# Fitting a minibinder to a greasy, acidic surface

A protein surface that mixes exposed hydrophobic side chains with carboxylates poses an awkward problem. A binder has to cover the greasy groups without stranding the neighboring charges away from water or a polar partner. The site in this run, on a carrier domain-containing protein from a Candidatus Kaiserbacteria bacterium, had just that mixture.

Target sequence: MKSYDEIVSEVKELIALKFNFPLEEIQPSSNISTLAKDSIQLFELLLSFEQYYQMEAAYEDVVQMHTVEDVTKYLAKNKYGVTQ

The starting minibinder, 94 residues long: GVKEKIKELKELGKDLNNSPESIRAFLKQAKKVRKAVVKKYREIGGKKKEEADELLQVLKDIAQYLVENPGNIDKKKLKELMDKADETKDKLVN

Predicted structure:
Amino acid sequence: MKSYDEIVSEVKELIALKFNFPLEEIQPSSNISTLAKDSIQLFELLLSFEQYYQMEAAYEDVVQMHTVEDVTKYLAKNKYGVTQ
Amino acid sequence: GVKEKIKELKELGKDLNNSPESIRAFLKQAKKVRKAVVKKYREIGGKKKEEADELLQVLKDIAQYLVENPGNIDKKKLKELMDKADETKDKLVN
């Protein structure tokens, strides 16, 4: 069972890894598309999240997720049934 | 490949209606096309980065249009966007 804080940490780590971006500079308020260098990195991050969490995010939901916190709340609610 | 998957996407676009099932099928195929674009980009050793990035963006724009206009999809606009995707695909694969 994962806690909300564990999910935040995992999301940050995946972003840092896939974007080759310093982990310590990623905050819950960070806008993910701004951190990506291009559309290739952004799409590859989506695929990495889906593989790691073994889920498929509907595009209707993806459009609404802008920040690390948005992604974390989505995962917490829809994968793990937890809240902040 | 990319060429075949875009051909399949165009066929889904011709039959697209405002039903959620039709739109979801199109979006699933569009995601498969985007996966194939990244695969092609990696197979050519990272060459044609701008072409691959542009095609991913066009496909994203099409998906966003469909999601943002439920029940109000303009087939003429969809065809224009798909033609753009097809033109951009030619830059990547040729």

Every structure and outcome here was computed, so the verdicts reflect predictions and not binding measurements. Each design added mutations to the baseline, meaning the best design up to that point.

## Helices 2 and 3 across the site

The starting binder met the target with its second and third helices. Helix 2 lay over the target's I40, F43, E44 and L47, while helix 3 ran from the target's D38 and S39 to its Y59 and E60.

The first design combined K35I in helix 2 with D53Y in helix 3, and predicted affinity fell. Isoleucine kept the lysine's contacts with target F43 and L47. The binder's D53 had sat near the like charge of target D38, but it had also hydrogen-bonded to the backbone of S39 and I40. Tyrosine traded those bonds for one to D38, and binder Q57 lost its bond to target S39. That disruption may have outweighed any relief from repulsion.

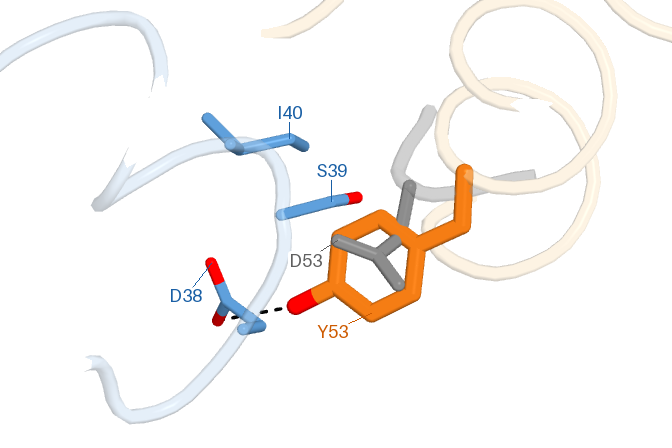
D53Y beside target D38, S39 and I40, with the old side chain in gray, the new one in orange and target residues in blue. Throughout, dashed lines are the polar contacts of just the one model drawn; a bond that most other predictions lack is treated as absent in the text.

With K35W and A63D, predicted affinity fell sharply. Binder K35 had rested against target F43 and L47, and A63 against target Y59. The new complex could not be modelled reliably, so crowding by tryptophan and an unwelcome charge beside the aromatic ring were only possibilities.

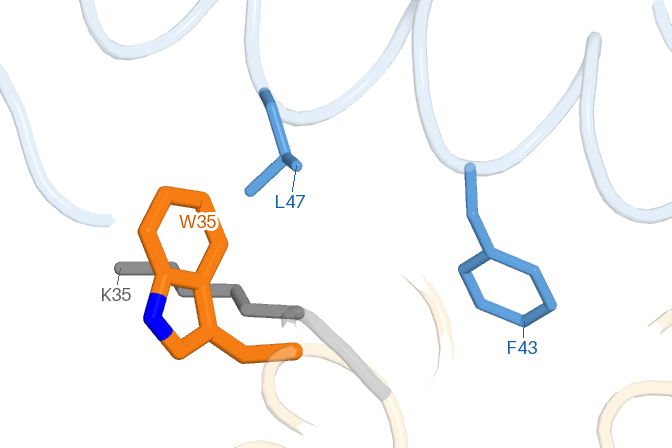
K35W with target F43 and L47.

Pairing K35W with V67I also brought a large decrease in predicted affinity. Binder V67 had touched target Y59 and E60, and again no trustworthy arrangement emerged. The shared tryptophan was the natural suspect, although it was never tested alone.

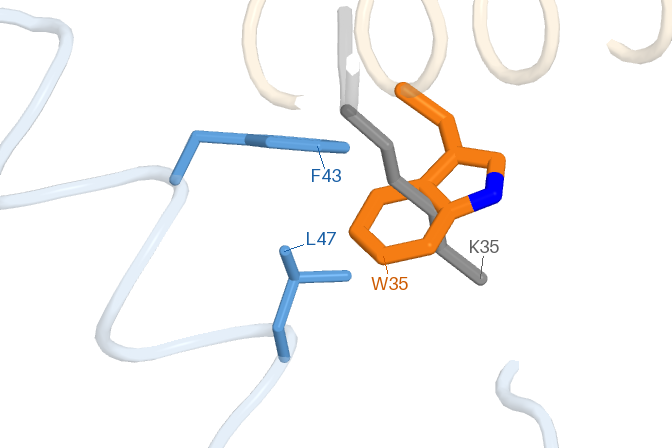
The K35W mutation next to the target's F43 and L47.

## Around target F43, E44 and D38

A30E and V38L, both in helix 2, increased predicted affinity. Position 30 made no steady contact with the target before or after. At position 38, valine had touched target F43 and E44, whereas leucine touched only E44, so the contacts did not explain the gain. Leucine generally suits a helix better than valine does, which may have helped. Both mutations entered the baseline.

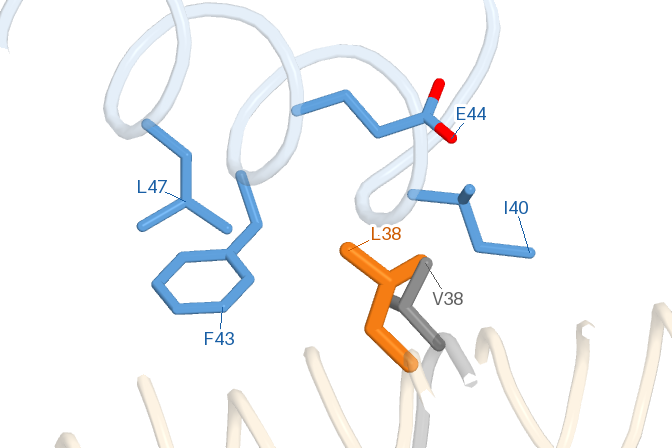
V38L among target I40, F43, E44 and L47.

The next design carried L38V and R42K, and predicted affinity decreased. The restored valine leaned on target F43 instead of E44, while lysine preserved the arginine's salt bridge to E44. Binder D53 also lost its packing against target I40. The result was consistent with a preference for leucine at 38, without isolating it.

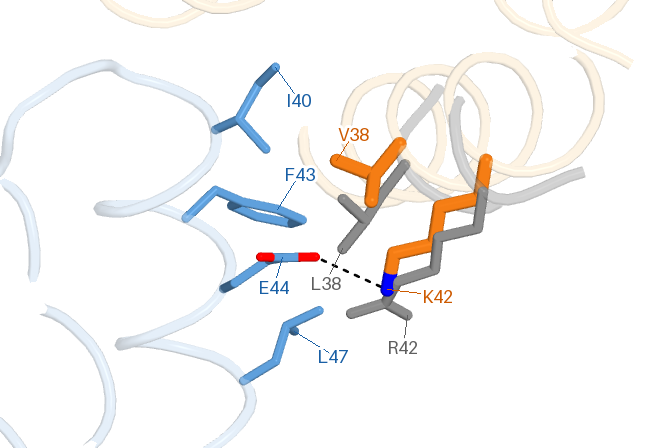
L38V and R42K with target I40, F43, E44 and L47.

Predicted affinity fell steeply when K35N accompanied D53Y. There was no dependable model of the complex to inspect. Asparagine lacks the long hydrocarbon stretch that lysine had laid against target F43 and L47, and that loss may have compounded the removal of D53's backbone hydrogen bonds.

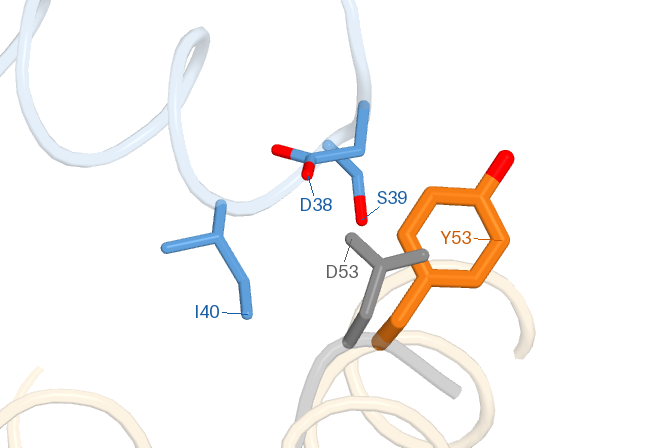
D53Y near the target's D38, S39 and I40.

R42Q with K60N left predicted affinity about the same. Glutamine gave up the salt bridge and only grazed target E44. On helix 3, asparagine formed a hydrogen bond to target Y59, which K60 had scarcely reached. The effects may have cancelled, or both may have been small, and the baseline stayed as it was.

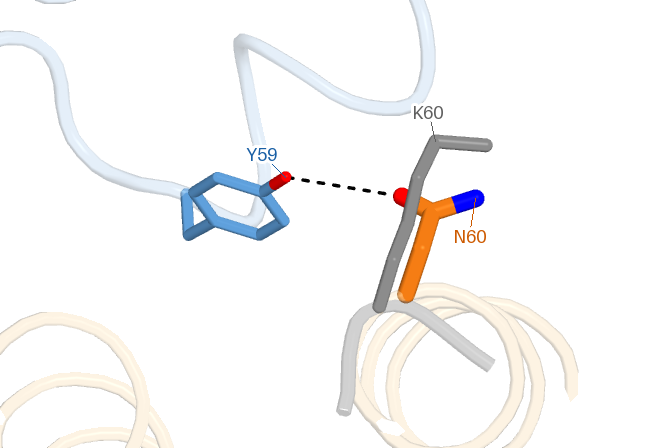
K60N beside target Y59.

K49E and D53L, both in helix 3, produced a large fall in predicted affinity. Binder K49 had formed a salt bridge with target D38, and glutamate put a like charge there instead. Leucine touched target D38 and I40, but its side chain could not accept hydrogen bonds from the backbone. Binder L56 and Q57 also lost hold of target S39. This corner appeared to need polar partners.

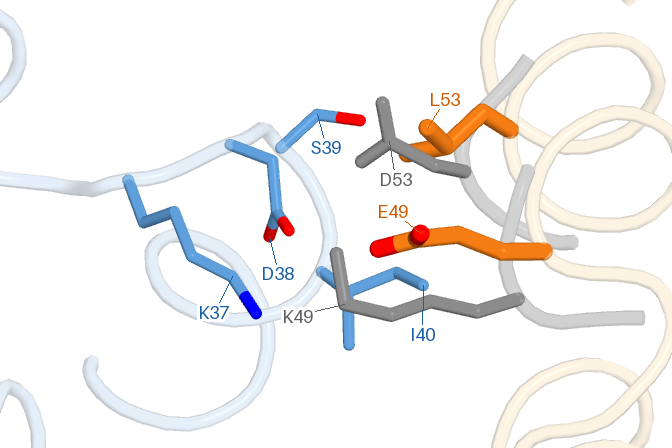
D53L and K49E with target K37, D38, S39 and I40.

For K35Q plus R42H, predicted affinity was essentially unchanged, and neither was kept. Glutamine still lay against target F43 and L47, suggesting that position 35 could do its job without a positive charge. Histidine replaced the salt bridge to target E44 with a hydrogen bond.

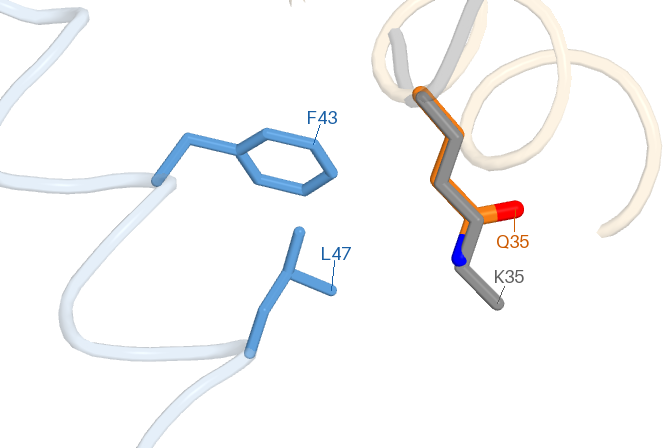
K35Q against target F43 and L47.

L38F came with A52E, and predicted affinity decreased greatly. Phenylalanine spread over target I40, F43, E44 and L47, but binder R42 lost its salt bridge to E44. Position 52, on helix 3, only brushed target I40 as either residue. The ring may have crowded its neighbors, or the added acid may have suited this acidic surface poorly.

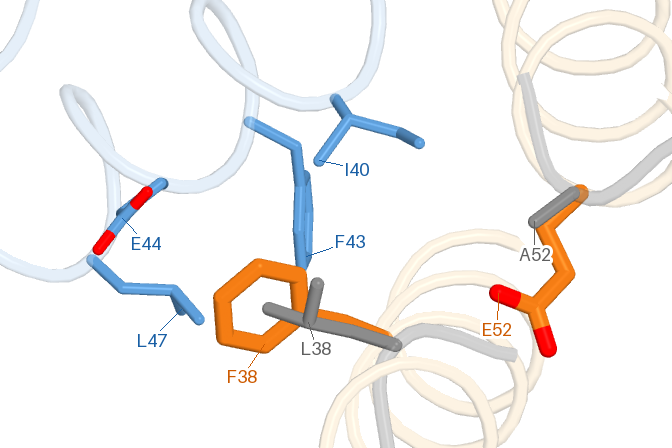
L38F and A52E with target I40, F43, E44 and L47.

A design with R34Q and D53E sent predicted affinity sharply down. On helix 2, glutamine kept the arginine's contact with target F43 and added packing and a hydrogen bond to Y59. Glutamate retained the aspartate's contacts, including the bonds to the target backbone. These contacts offered no clear explanation, though fitting a longer side chain into the same place at 53 might have imposed strain.

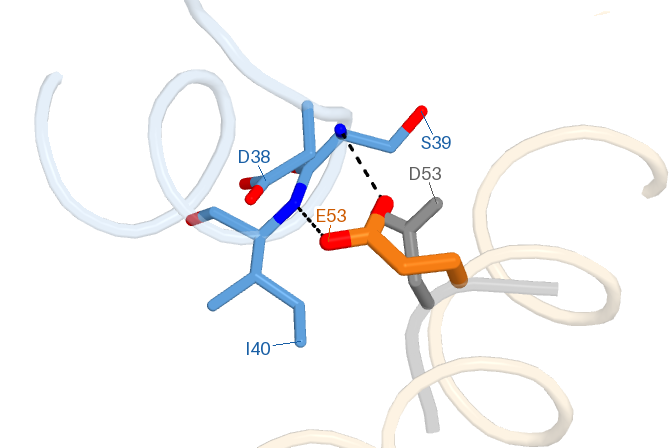
D53E alongside target D38, S39 and I40.

With L38W and R42M, predicted affinity fell. Tryptophan reached target F43 and L47 and hydrogen-bonded to E44, while methionine lost the salt bridge and hardly met E44. As with phenylalanine, broader contact from an aromatic residue at 38 did not yield a better design.

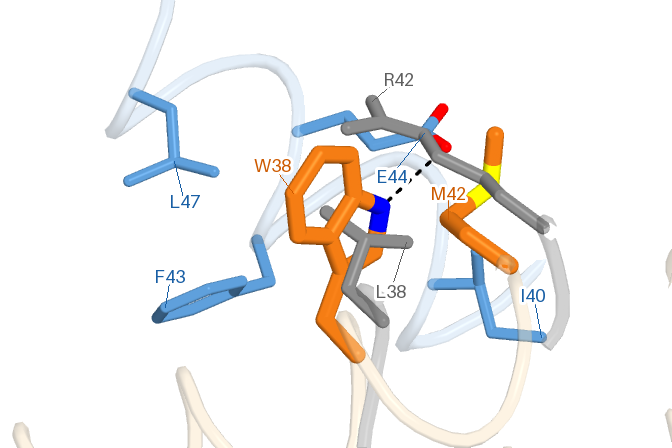
L38W and R42M among target I40, F43, E44 and L47.

## From target I40 to Y59 and E60

Predicted affinity held steady after Y41F and Q64E. Phenylalanine on helix 2 covered target I40 as tyrosine had, suggesting that the hydroxyl mattered little. Position 64 on helix 3 went from skimming target Y59 to resting on V63. Neither mutation was carried forward.

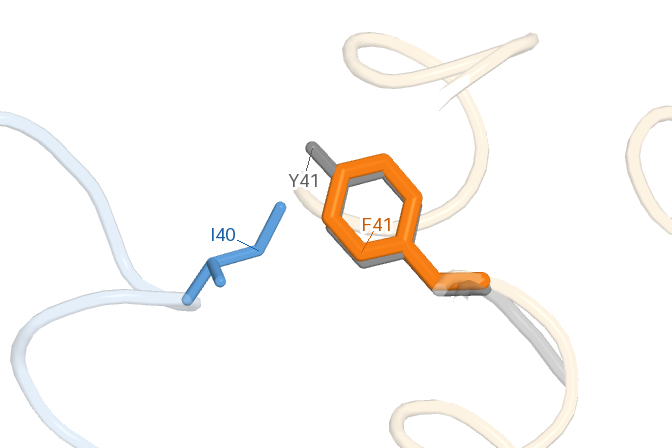
Y41F next to target I40.

When R34Q was combined with R42K, predicted affinity rose, and this design became the baseline. Q34 again touched target F43 and Y59 and hydrogen-bonded to the latter, while K42 maintained the salt bridge to target E44. Binder K31 gained contact with target Y59 and a bond to the backbone of A57, and binder R24 paired with target E60.

Both mutations had appeared earlier in designs that lost ground. The closer engagement of Y59 was a plausible source of this gain, which made D53E the likelier culprit in the earlier R34Q design.

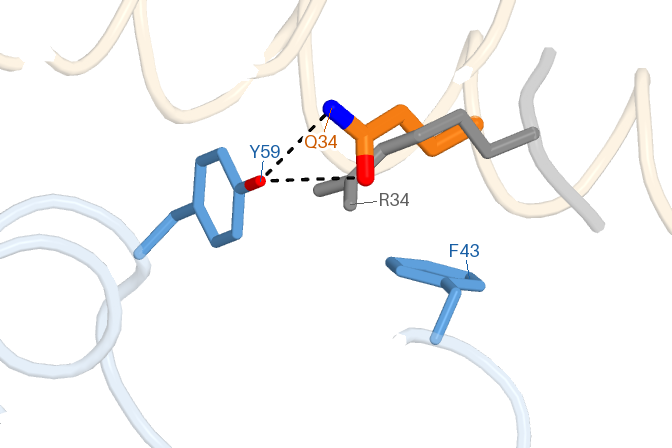
R34Q with target F43 and Y59.

L27A and E30A, both in helix 2, raised predicted affinity and were carried forward. Binder L27 had touched target E60, and alanine touched both Y59 and E60. Position 30 gave up a marginal contact with Y59. The salt bridge from binder R24 disappeared, but binder K31 and L56 both gained contact with target F43. Smaller side chains may have let the helices settle closer to the target.

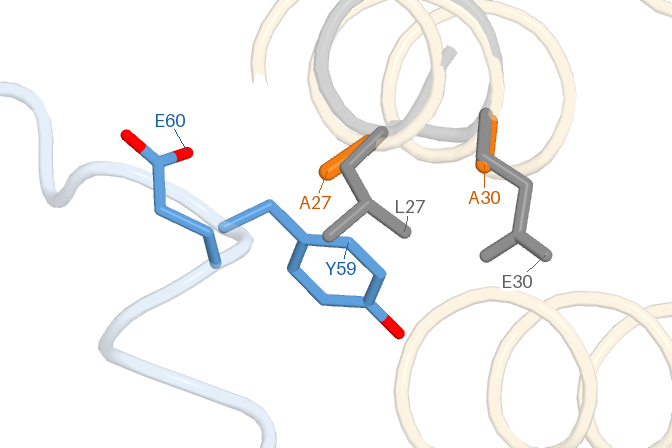
L27A and E30A near target Y59 and E60.

Y41M together with K42L decreased predicted affinity. Methionine still met target I40, but leucine lost the salt bridge to E44 and found no steady partner. Elsewhere, binder K49 lost its salt bridge to target D38, and binder Q64 its bond to the backbone of target V63. The combined loss of polar contacts probably contributed.

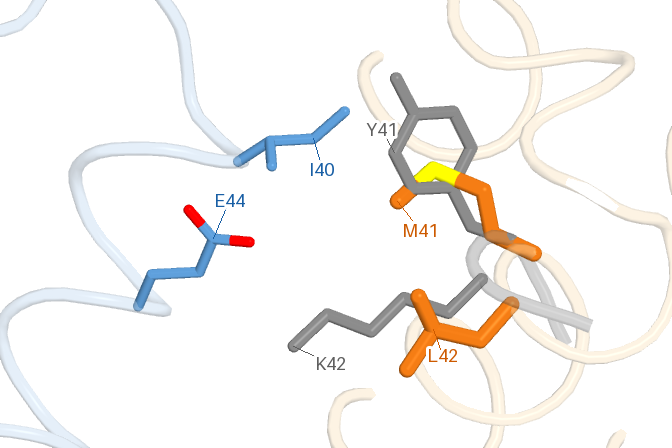
Y41M and K42L with target I40 and E44.

## The whole interface

The best design was the one produced by L27A and E30A, with a confidently modelled interface and predicted affinity far above the start. Because position 30 had returned to alanine, its net mutations were L27A, R34Q, V38L and R42K.

Final sequence: GVKEKIKELKELGKDLNNSPESIRAFAKQAKKVQKAVLKKYKEIGGKKKEEADELLQVLKDIAQYLVENPGNIDKKKLKELMDKADETKDKLVN

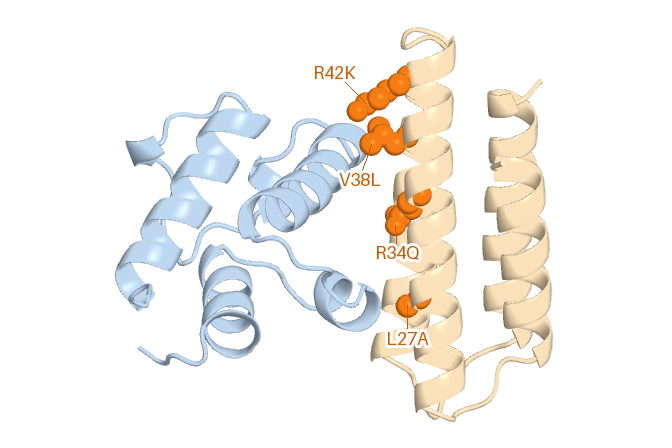
The final complex, with the target in pale blue, the binder in pale orange and side chains that differ from the start as orange spheres.

## What this target wants from a binder

Along helix 2, the predictions favored modest or flexible side chains around the target's F43 and Y59: alanine at 27, glutamine at 34 to pack and hydrogen-bond, and lysine or glutamine at 35. The binder's K31, never varied, touched both rings and paired with target E50. The preferred designs also had leucine at 38, an aromatic ring at 41 over target I40, and a polar residue at 42 facing target E44, with lysine in the best of them.

On helix 3, the predictions favored keeping K49 opposite target D38 and aspartate at 53 against the backbone of target S39 and I40, supported by binder L56 and Q57. Every design that replaced D53 lost predicted affinity, despite the like charge next to that aspartate.

The models also disfavored designs with tryptophan at 35, aromatic residues at 38 or hydrophobic residues at 42. Since mutations came in pairs, these preferences remain inferences, but together they pointed toward covering the greasy patch without extra bulk and keeping polar partners along its edge.